Student: Which surface does this nanobody cover on its target, a eukaryotic N-acetylglucosaminylphosphatidylinositol deacetylase?

Target: MNNFMVESIALLVVGVGYGVIHYYLNAKKNNVTNLFKEENICIVVAHPDDEVMFFLPTLKLLFNNKDKTEIFILSLSNGNYYGIGKIREKEFIKVWSYLGGHPDNYKIMDDPNLQDGWDSWNEQYISKVISKFCSKRNIKKVLTFDDYGVSGHPNHISVYKGAQILAKSKTIQLFSLCSTNLIQKYLGILSLPFIFHKRYHHIYVKTVCVCVCTCLSLYVP

Starting nanobody: QVQLVESGGGLVQPGGSLRLSCAASGFSVSIYPMGWFRQDPGKEREFVAALNGVVDITAYADSVKGRFTISRDNAKNTLYLQMNNPKPEDTAVYYCARLRQWNYDPTENQVDYWGQGTQVTVSS

Modelled complex:
Amino acid sequence: MNNFMVESIALLVVGVGYGVIHYYLNAKKNNVTNLFKEENICIVVAHPDDEVMFFLPTLKLLFNNKDKTEIFILSLSNGNYYGIGKIREKEFIKVWSYLGGHPDNYKIMDDPNLQDGWDSWNEQYISKVISKFCSKRNIKKVLTFDDYGVSGHPNHISVYKGAQILAKSKTIQLFSLCSTNLIQKYLGILSLPFIFHKRYHHIYVKTVCVCVCTCLSLYVP
Amino acid sequence: QVQLVESGGGLVQPGGSLRLSCAASGFSVSIYPMGWFRQDPGKEREFVAALNGVVDITAYADSVKGRFTISRDNAKNTLYLQMNNPKPEDTAVYYCARLRQWNYDPTENQVDYWGQGTQVTVSS
């Protein structure tokens, strides 16, 4: 087999692999709007600005839905690590309003047990906070960070772990951001069986405004 | 108790102007997204204009863009619709509305409170 044939076969394999990944991701892209269309959802974040830094493409997609489904957001802290928590609360409200969020559907906490910082938060306490917020509002679907906290931040990881407690007890359905990881990036289509075997369903989300593809994972107890 | 009361409707000549007012009570117009809808007899209410409560942005239906202006007075807790250069096609009952969420093209399904409506008639 000459060098031209070997190079041509290699390009074909890469092209087919890319095409299969693209097809698979596109087949999943419509799930976000349909998945939440008839039920309310709560996005749980740790600090003001998390909604923009990590959830903006998903939020824009959710708010483009014109049915009666309501979108809620709960920030477990006001981000007061540098003493500017009140400023960050005001900025959050402007961003929330700009995105189309209802004025009654956000809550920013200032709780001594959940202060912005580099320490882990009590996961059982977070579970209770999330449960109380959701039960009061008839919310059964929660979206938050992945198990790495997307950025590795201890507060973000604690939020995921607290929400996971509720998902294990089947109090809520937990969805997490699918952070880009090195395994998924380098393996492409070959990583899909590994991802599904880990009790997660990845939902491909494409946003028009950022041209960034995101995916969501459904936690399966 | 949320209440919306429209006023300022009536007869207007083509090319003239008319200003609709909506006095709100039970909530602040500086916080909640609001808008104007209109309705011909036997039809669904259609979007005219919207204003975001917290952020200073507005949206208009294509049929009124450049002719109508939505505004508010936070001290009076009142929403306005300035109708310049009205056309006979603008004849309708106009409704003030509080929106459940901000949208650049809201539908009546996104309204949580309606006013009683005020008739605007553009003579032909």
């Amino acid at each position: 087999m000459n060098n031209f044939m070997v190079e041509s076969i290699a390009l074909l394999v890469v092209g087919v692999g890319y095409g299969v990944i693209h097809y698979y991701l596109n087949a999943k892209k419509n799930n976000v709007t349909n998945l939440f269309k008839e039920e309310n959802i709560c996005i749980v974040v740790a600090h003001p600005d998390d909604e923009v830094m990590f959830f903006l493409p998903t939020l824009k997609l959710l708010f483009n839905n014109k049915d009666k489904t309501e979108i809620f957001i709960l920030s477990l802290s006001n981000g007061n690590y540098y003493g500017i928590g009140k400023i960050r609360e005001k900025e959050f409200i402007k961003v929330w309003s700009y995105l189309g969020g209802h004025p009654d559907n956000y809550k920013i906490m200032d709780d001594p047990n959940l202060q912005d910082g580099w320490d882990s938060w009590n996961e059982q306490y977070i579970s209770k906070v999330i449960s109380k917020f959701c039960s009061k509002r008839n919310i059964k679907k929660v979206l938050t960070f992945d198990d790495y906290g997307v950025s590795g931040h201890p507060n973000h990881i604690s939020v995921y772990k607290g929400a996971q407690i509720l998902a294990k007890s089947k109090t809520i359905q937990l969805f997490s951001l699918c952070s880009t990881n090195l395994i998924q990036k380098y393996l492409g289509i070959l990583s899909l069986p590994f991802i599904f075997h880990k009790r997660y369903h990845h939902i491909y989300v494409k946003t028009v405004c950022v041209c960034v593809c995101t995916c969501l994972s459904l936690y399966v107890p | 108790q949320v209440q919306l009361v429209e006023s300022g409707g009536g007869l207007v000549q083509p090319g003239g102007s008319l200003r609709l007012s909506c006095a709100a009570s039970g909530f602040s117009v500086s916080i909640y997204p609001m808008g104007w809808f209109r309705q011909d007899p036997g039809k669904e209410r259609e979007f005219v204009a919207a204003l975001n409560g917290v952020v200073d942005i507005t949206a208009y239906a294509d049929s009124v863009k450049g002719r109508f202006t939505i505004s508010r007075d936070n001290a009076k807790n009142t929403l306005y619709l300035q109708m310049n250069n009205p056309k006979p096609e603008d004849t309708a009952v106009y409704y003030c509305a509080r929106l459940r969420q901000w949208n650049y093209d809201p539908t009546e399904n996104q309204v949580d409170y309606w006013g009683q409506g005020t008739q605007v008639t553009v003579s032909s």

Tutor: It covers two helix ends and the loops after them. CDR2 lies on the target's I93 to Y98, CDR1 on H102 to D104, and CDR3 reaches F63, K66, E70 and G100. Numbering is sequential along each chain, with no antibody scheme. Every structure and every gain, loss or tie here is computed, not measured.

Student: What does I57R/D105E do to the nanobody?

Tutor: The modelled interface deteriorates. Originally, I57 in CDR2 rests on the target's Y98, and D105 in CDR3 forms a salt bridge and backbone hydrogen bond with its K66. The variant has no reliable pose, and either change could be responsible.

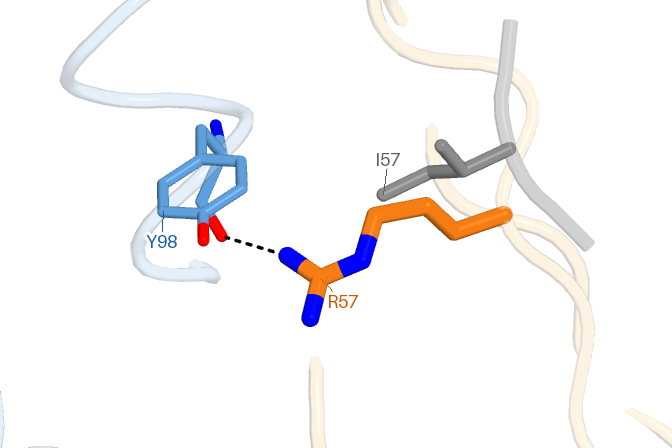
I57R beside target Y98, with the old side chain gray, the new one orange and target residues blue. Here and below, any dashes link polar atoms that lie close in one sampled model; a bond that most other predictions lack is treated as absent in the text.

Student: And V55L/R98G/T107L?

Tutor: It is predicted to bind worse. The binder's V55 packs against target K94 and Y98, while its R98 and T107 only graze target H102 and K66. The model cannot place this variant confidently, so the cause stays open.

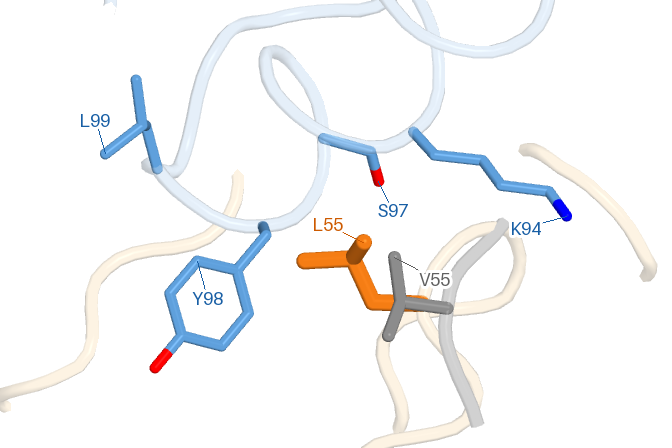
V55L with target K94, S97, Y98 and L99.

Student: What about W102F in CDR3?

Tutor: It is predicted to be harmless, with no clear gain. Phenylalanine keeps the main-chain hydrogen bond to target G100, which apparently doesn't need tryptophan's larger ring. We keep the starting design.

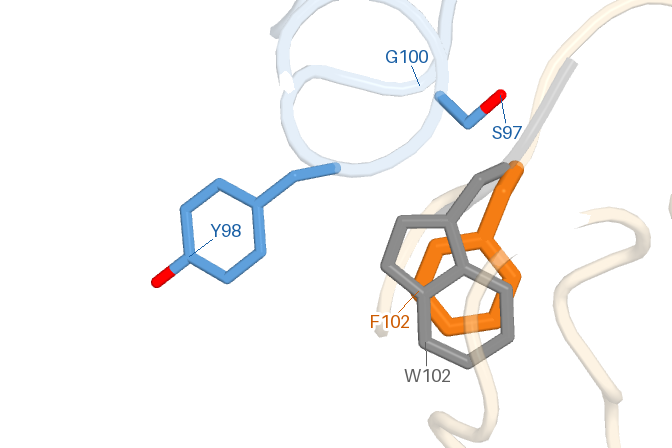
W102F with target S97, Y98 and G100.

Student: Suppose the next round has only I57R.

Tutor: That is less likely to bind, by the model, and no dependable pose emerges. Here, replacing the isoleucine on target Y98 with a flexible, charged side chain is enough to do harm.

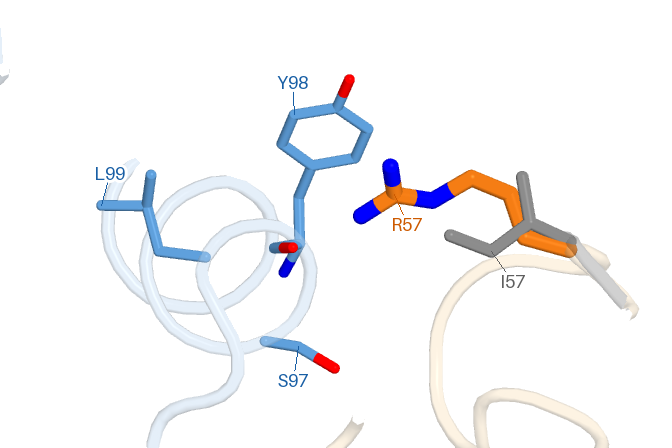
I57R near target S97, Y98 and L99.

Student: How about I57R/Q101R/W102F?

Tutor: The modelled interface improves, and this becomes the best design so far. The binder's Q101 hydrogen-bonds to the backbone of target F63. R101 also reaches the backbones of N65, D67 and T69, and packs against F63 and I71. Arginine's long arm and multiple donors suit a loop with exposed carbonyls.

Binder R57 lies on target Y98, F102 keeps its bond, and R100 gains a salt bridge to target E70. Since neither other change helps alone, Q101R is the likely driver, but it isn't isolated.

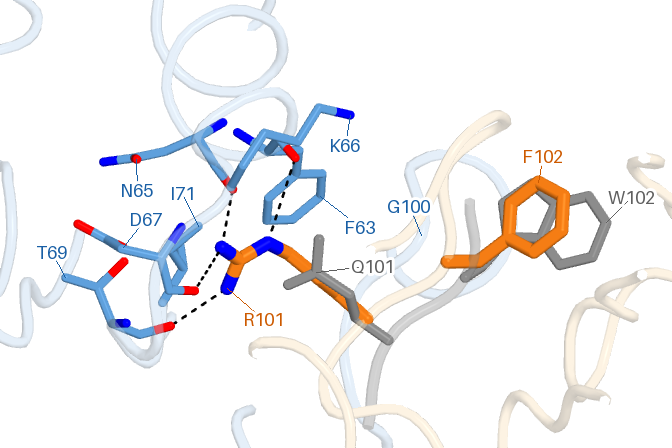
Q101R and W102F with target F63, N65, K66, D67, T69, I71 and G100.

Student: With those carried forward, what does N52T do?

Tutor: It is predicted to bind far better, and we keep it. In CDR2, N52 hydrogen-bonds to the backbone of target S97, whereas threonine just brushes S97, Y98 and G100. However, the binder's G53 backbone now bonds to S97, and its V54 regains contact with target K94. Perhaps the compact side chain lets the loop settle against the helix, outweighing a lost salt bridge from binder D105 to target K66.

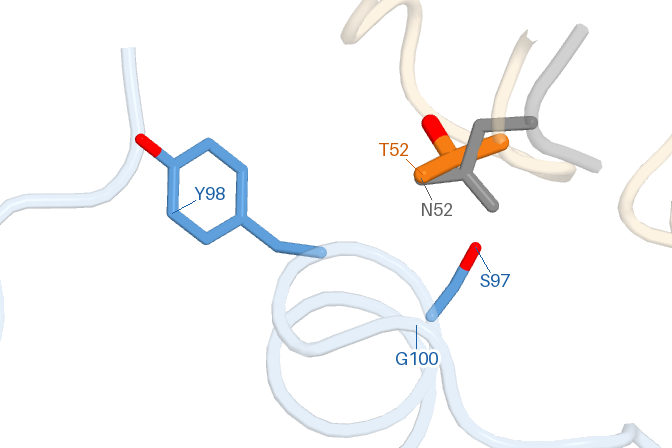
N52T with target S97, Y98 and G100.

Student: What happens with R57F?

Tutor: The modelled interface deteriorates sharply. In the best design so far, R57 both packs on target Y98 and hydrogen-bonds to its backbone. Phenylalanine offers only the packing, which suggests that a donor at this helix end now matters.

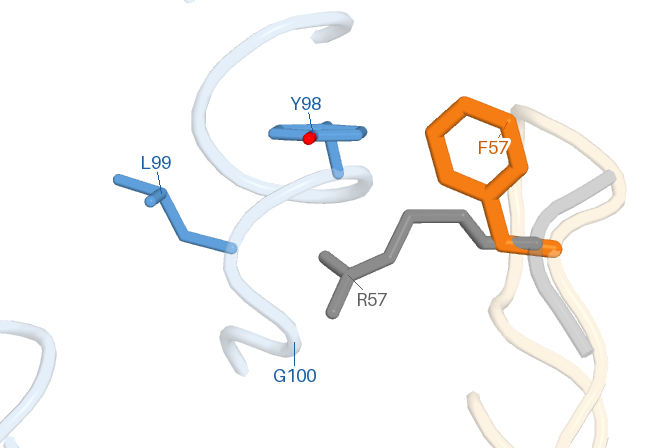
R57F with target Y98, L99 and G100.

Student: And R101Y/D105W?

Tutor: It is predicted to be very harmful. Y101 touches target F63 and bonds to the K66 and D67 backbones, but loses arginine's salt bridge to D67 and its bonds to F63, N65 and T69. W105 gives up the backbone bond to target K66 and finds no steady partner. Both may contribute.

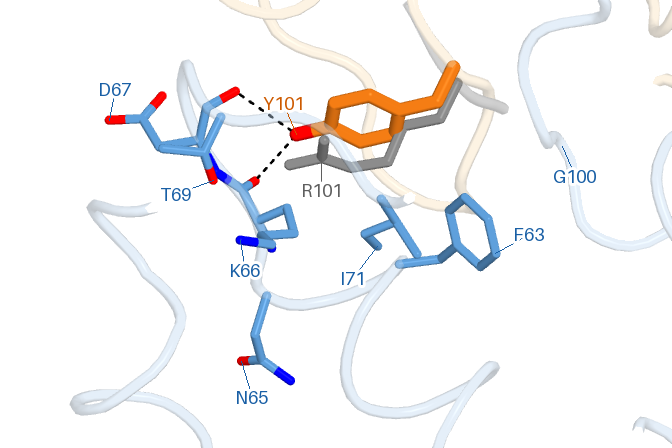
R101Y with target F63, N65, K66, D67, T69, I71 and G100.

Student: What about D112R, late in CDR3?

Tutor: It is much less likely to bind, by the model, with no trustworthy pose. D112 hydrogen-bonds to target H102, and a long, positive side chain is probably a poor substitute for that short acceptor.

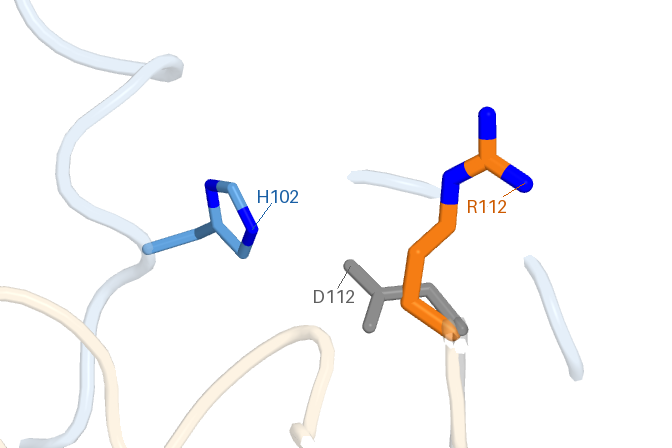
D112R beside target H102.

Student: How does R100F/D105S fare?

Tutor: It is predicted to bind far worse, and its placement is uncertain. Phenylalanine cannot make R100's salt bridge to target E70. Serine could in principle keep D105's backbone bond to target K66, but this round cannot separate the changes.

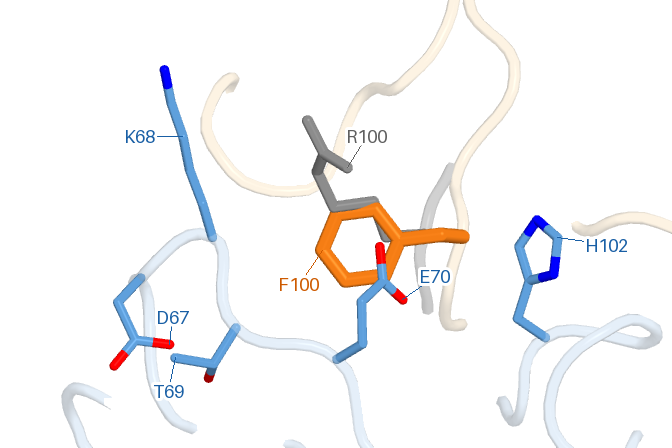
R100F with target D67, K68, T69, E70 and H102.

Student: And R101Y by itself?

Tutor: The modelled interface deteriorates greatly, leaving no convincing pose. So the tyrosine does harm without D105W. A rigid ring with one hydroxyl presumably cannot replace arginine's charge and spread of bonds along the target's F63 to T69 stretch.

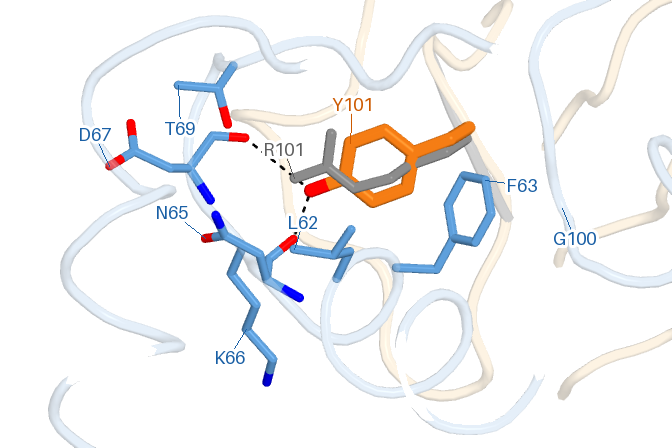
R101Y with target L62, F63, N65, K66, D67, T69 and G100.

Student: What does R100L do?

Tutor: It is predicted to be strongly harmful. The salt bridge to target E70 disappears and the binder shifts, leaving leucine just grazing target M53. CDR2 also loses contacts with target S97 and K94, so the charge pair may help position the whole nanobody.

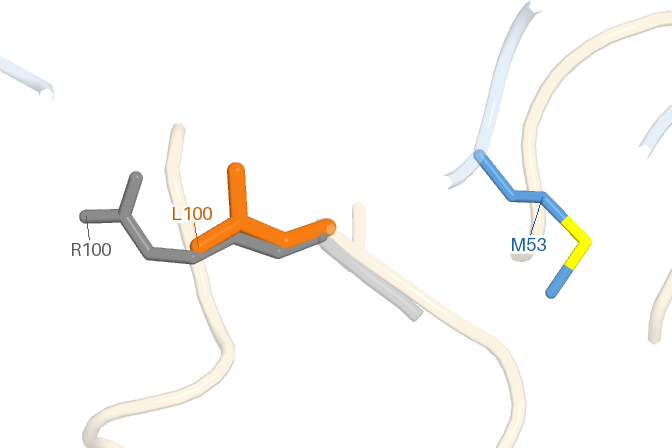
R100L near target M53.

Student: What about F102R?

Tutor: That is far less likely to bind, by the model, and no pose is secure. F102 packs against target G100 and bonds to it through the main chain. Arginine has the same main chain, so I infer that this spot prefers an uncharged aromatic, either phenylalanine or tryptophan.

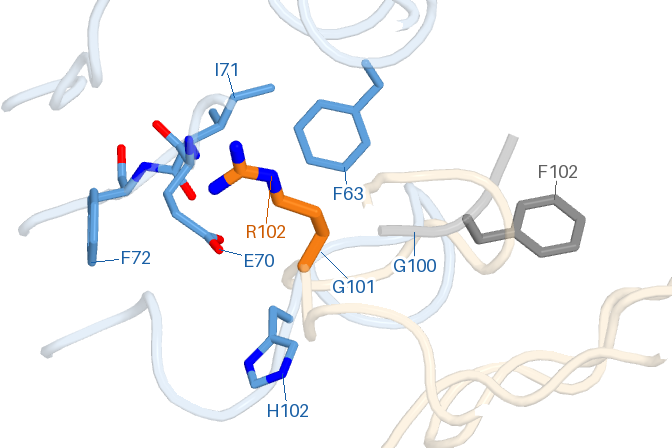
F102R with target F63, E70, I71, F72, G100, G101 and H102.

Student: And N103W/D105W?

Tutor: The pair is predicted to bind much worse. Binder N103 hydrogen-bonds to target K66 and the F63 backbone, and D105's backbone also engages K66. Two bulky rings may crowd this polar patch, though without a reliable pose that is conjecture.

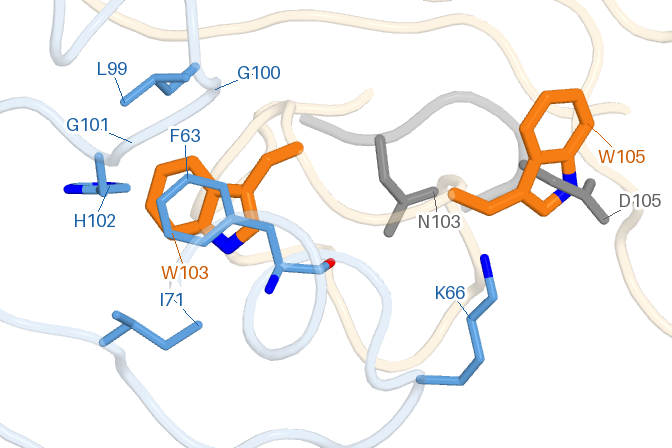
N103W and D105W with target F63, K66, I71, L99, G100, G101 and H102.

Student: Back in CDR2, what does V55W do?

Tutor: The modelled interface deteriorates severely, and the model finds no firm placement. V55 sits against target Y98, where there may be little room for a larger side chain. That would also fit the earlier variant containing V55L.

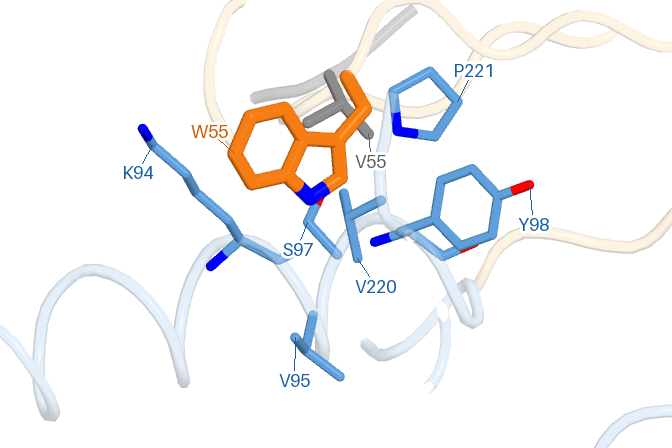
V55W with target K94, V95, S97, Y98, V220 and P221.

Student: How about Y32M/R100S/P106N?

Tutor: It is predicted to be very harmful, again without a settled pose. In CDR1, Y32 packs along target H102 to D104 and hydrogen-bonds to D104. Methionine lacks its ring and hydroxyl, and serine lacks R100's charge for target E70. P106 only skims target K66. Losing R100 might suffice, but the blame can't be divided.

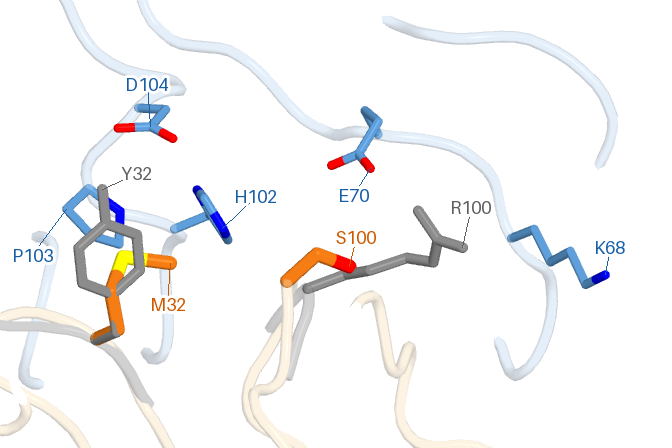
Y32M and R100S with target K68, E70, H102, P103 and D104.

Student: And I31V/D105E?

Tutor: It is predicted to bind better, and both changes are kept. V31 in CDR1 touches target P103 more lightly than isoleucine does, while E105 retains the backbone bond to target K66. Binder N103 gains packing on target F63 and a bond to N64, but it and R101 lose their bonds to the F63 backbone, and G53 loses its bond to target S97. These trades don't clearly explain the gain, and neither change is isolated.

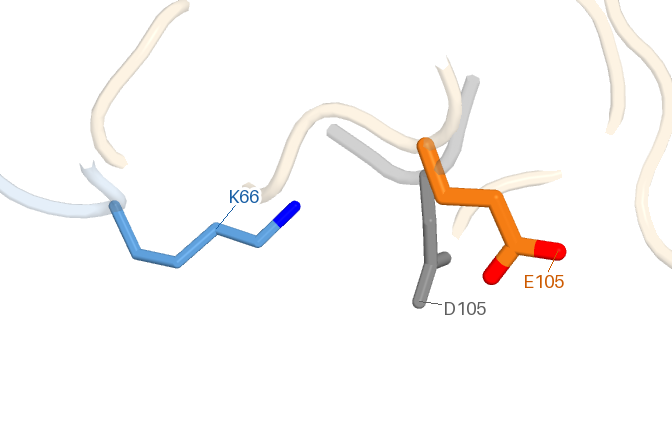
D105E beside target K66.

Student: Which design is best overall?

Tutor: The one carrying I31V/N52T/I57R/Q101R/W102F/D105E. It has a confidently modelled interface and is predicted to bind far better than the start.

Final nanobody: QVQLVESGGGLVQPGGSLRLSCAASGFSVSVYPMGWFRQDPGKEREFVAALTGVVDRTAYADSVKGRFTISRDNAKNTLYLQMNNPKPEDTAVYYCARLRRFNYEPTENQVDYWGQGTQVTVSS

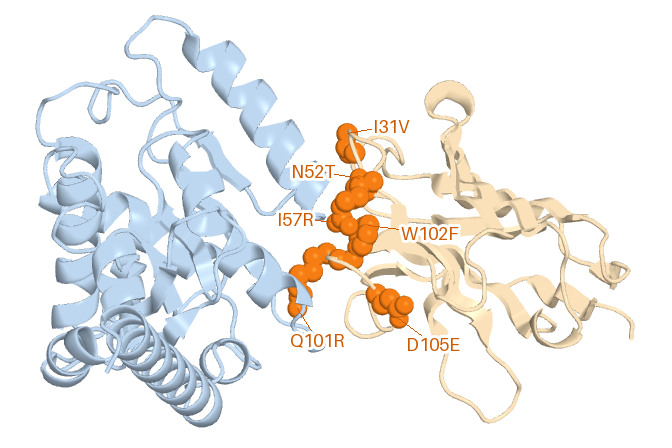
The final complex, with the target pale blue, the binder pale orange and side chains that differ from the start as orange spheres.

Student: So what does this target want from a binder?

Tutor: The predictions favor arginines at binder positions 100 and 101, one pairing with target E70, the other with D67 and the surrounding backbone. They favor an aromatic at 102 beside target G100, and an aspartate at 112 for target H102. In CDR2, they favor compact T52 and V55 against the target's helix, with R57 bonding to its end, though that arginine is harmful as a lone change to the start.

Binder Y32 on target H102 to D104, and polar N103 and acidic 105 along target F63 to K66, also look worth keeping, although the evidence comes from combined changes. The predictions argue against uncharged replacements at 100 or 101, arginine at 102 or 112, tryptophan at 55 and phenylalanine at 57.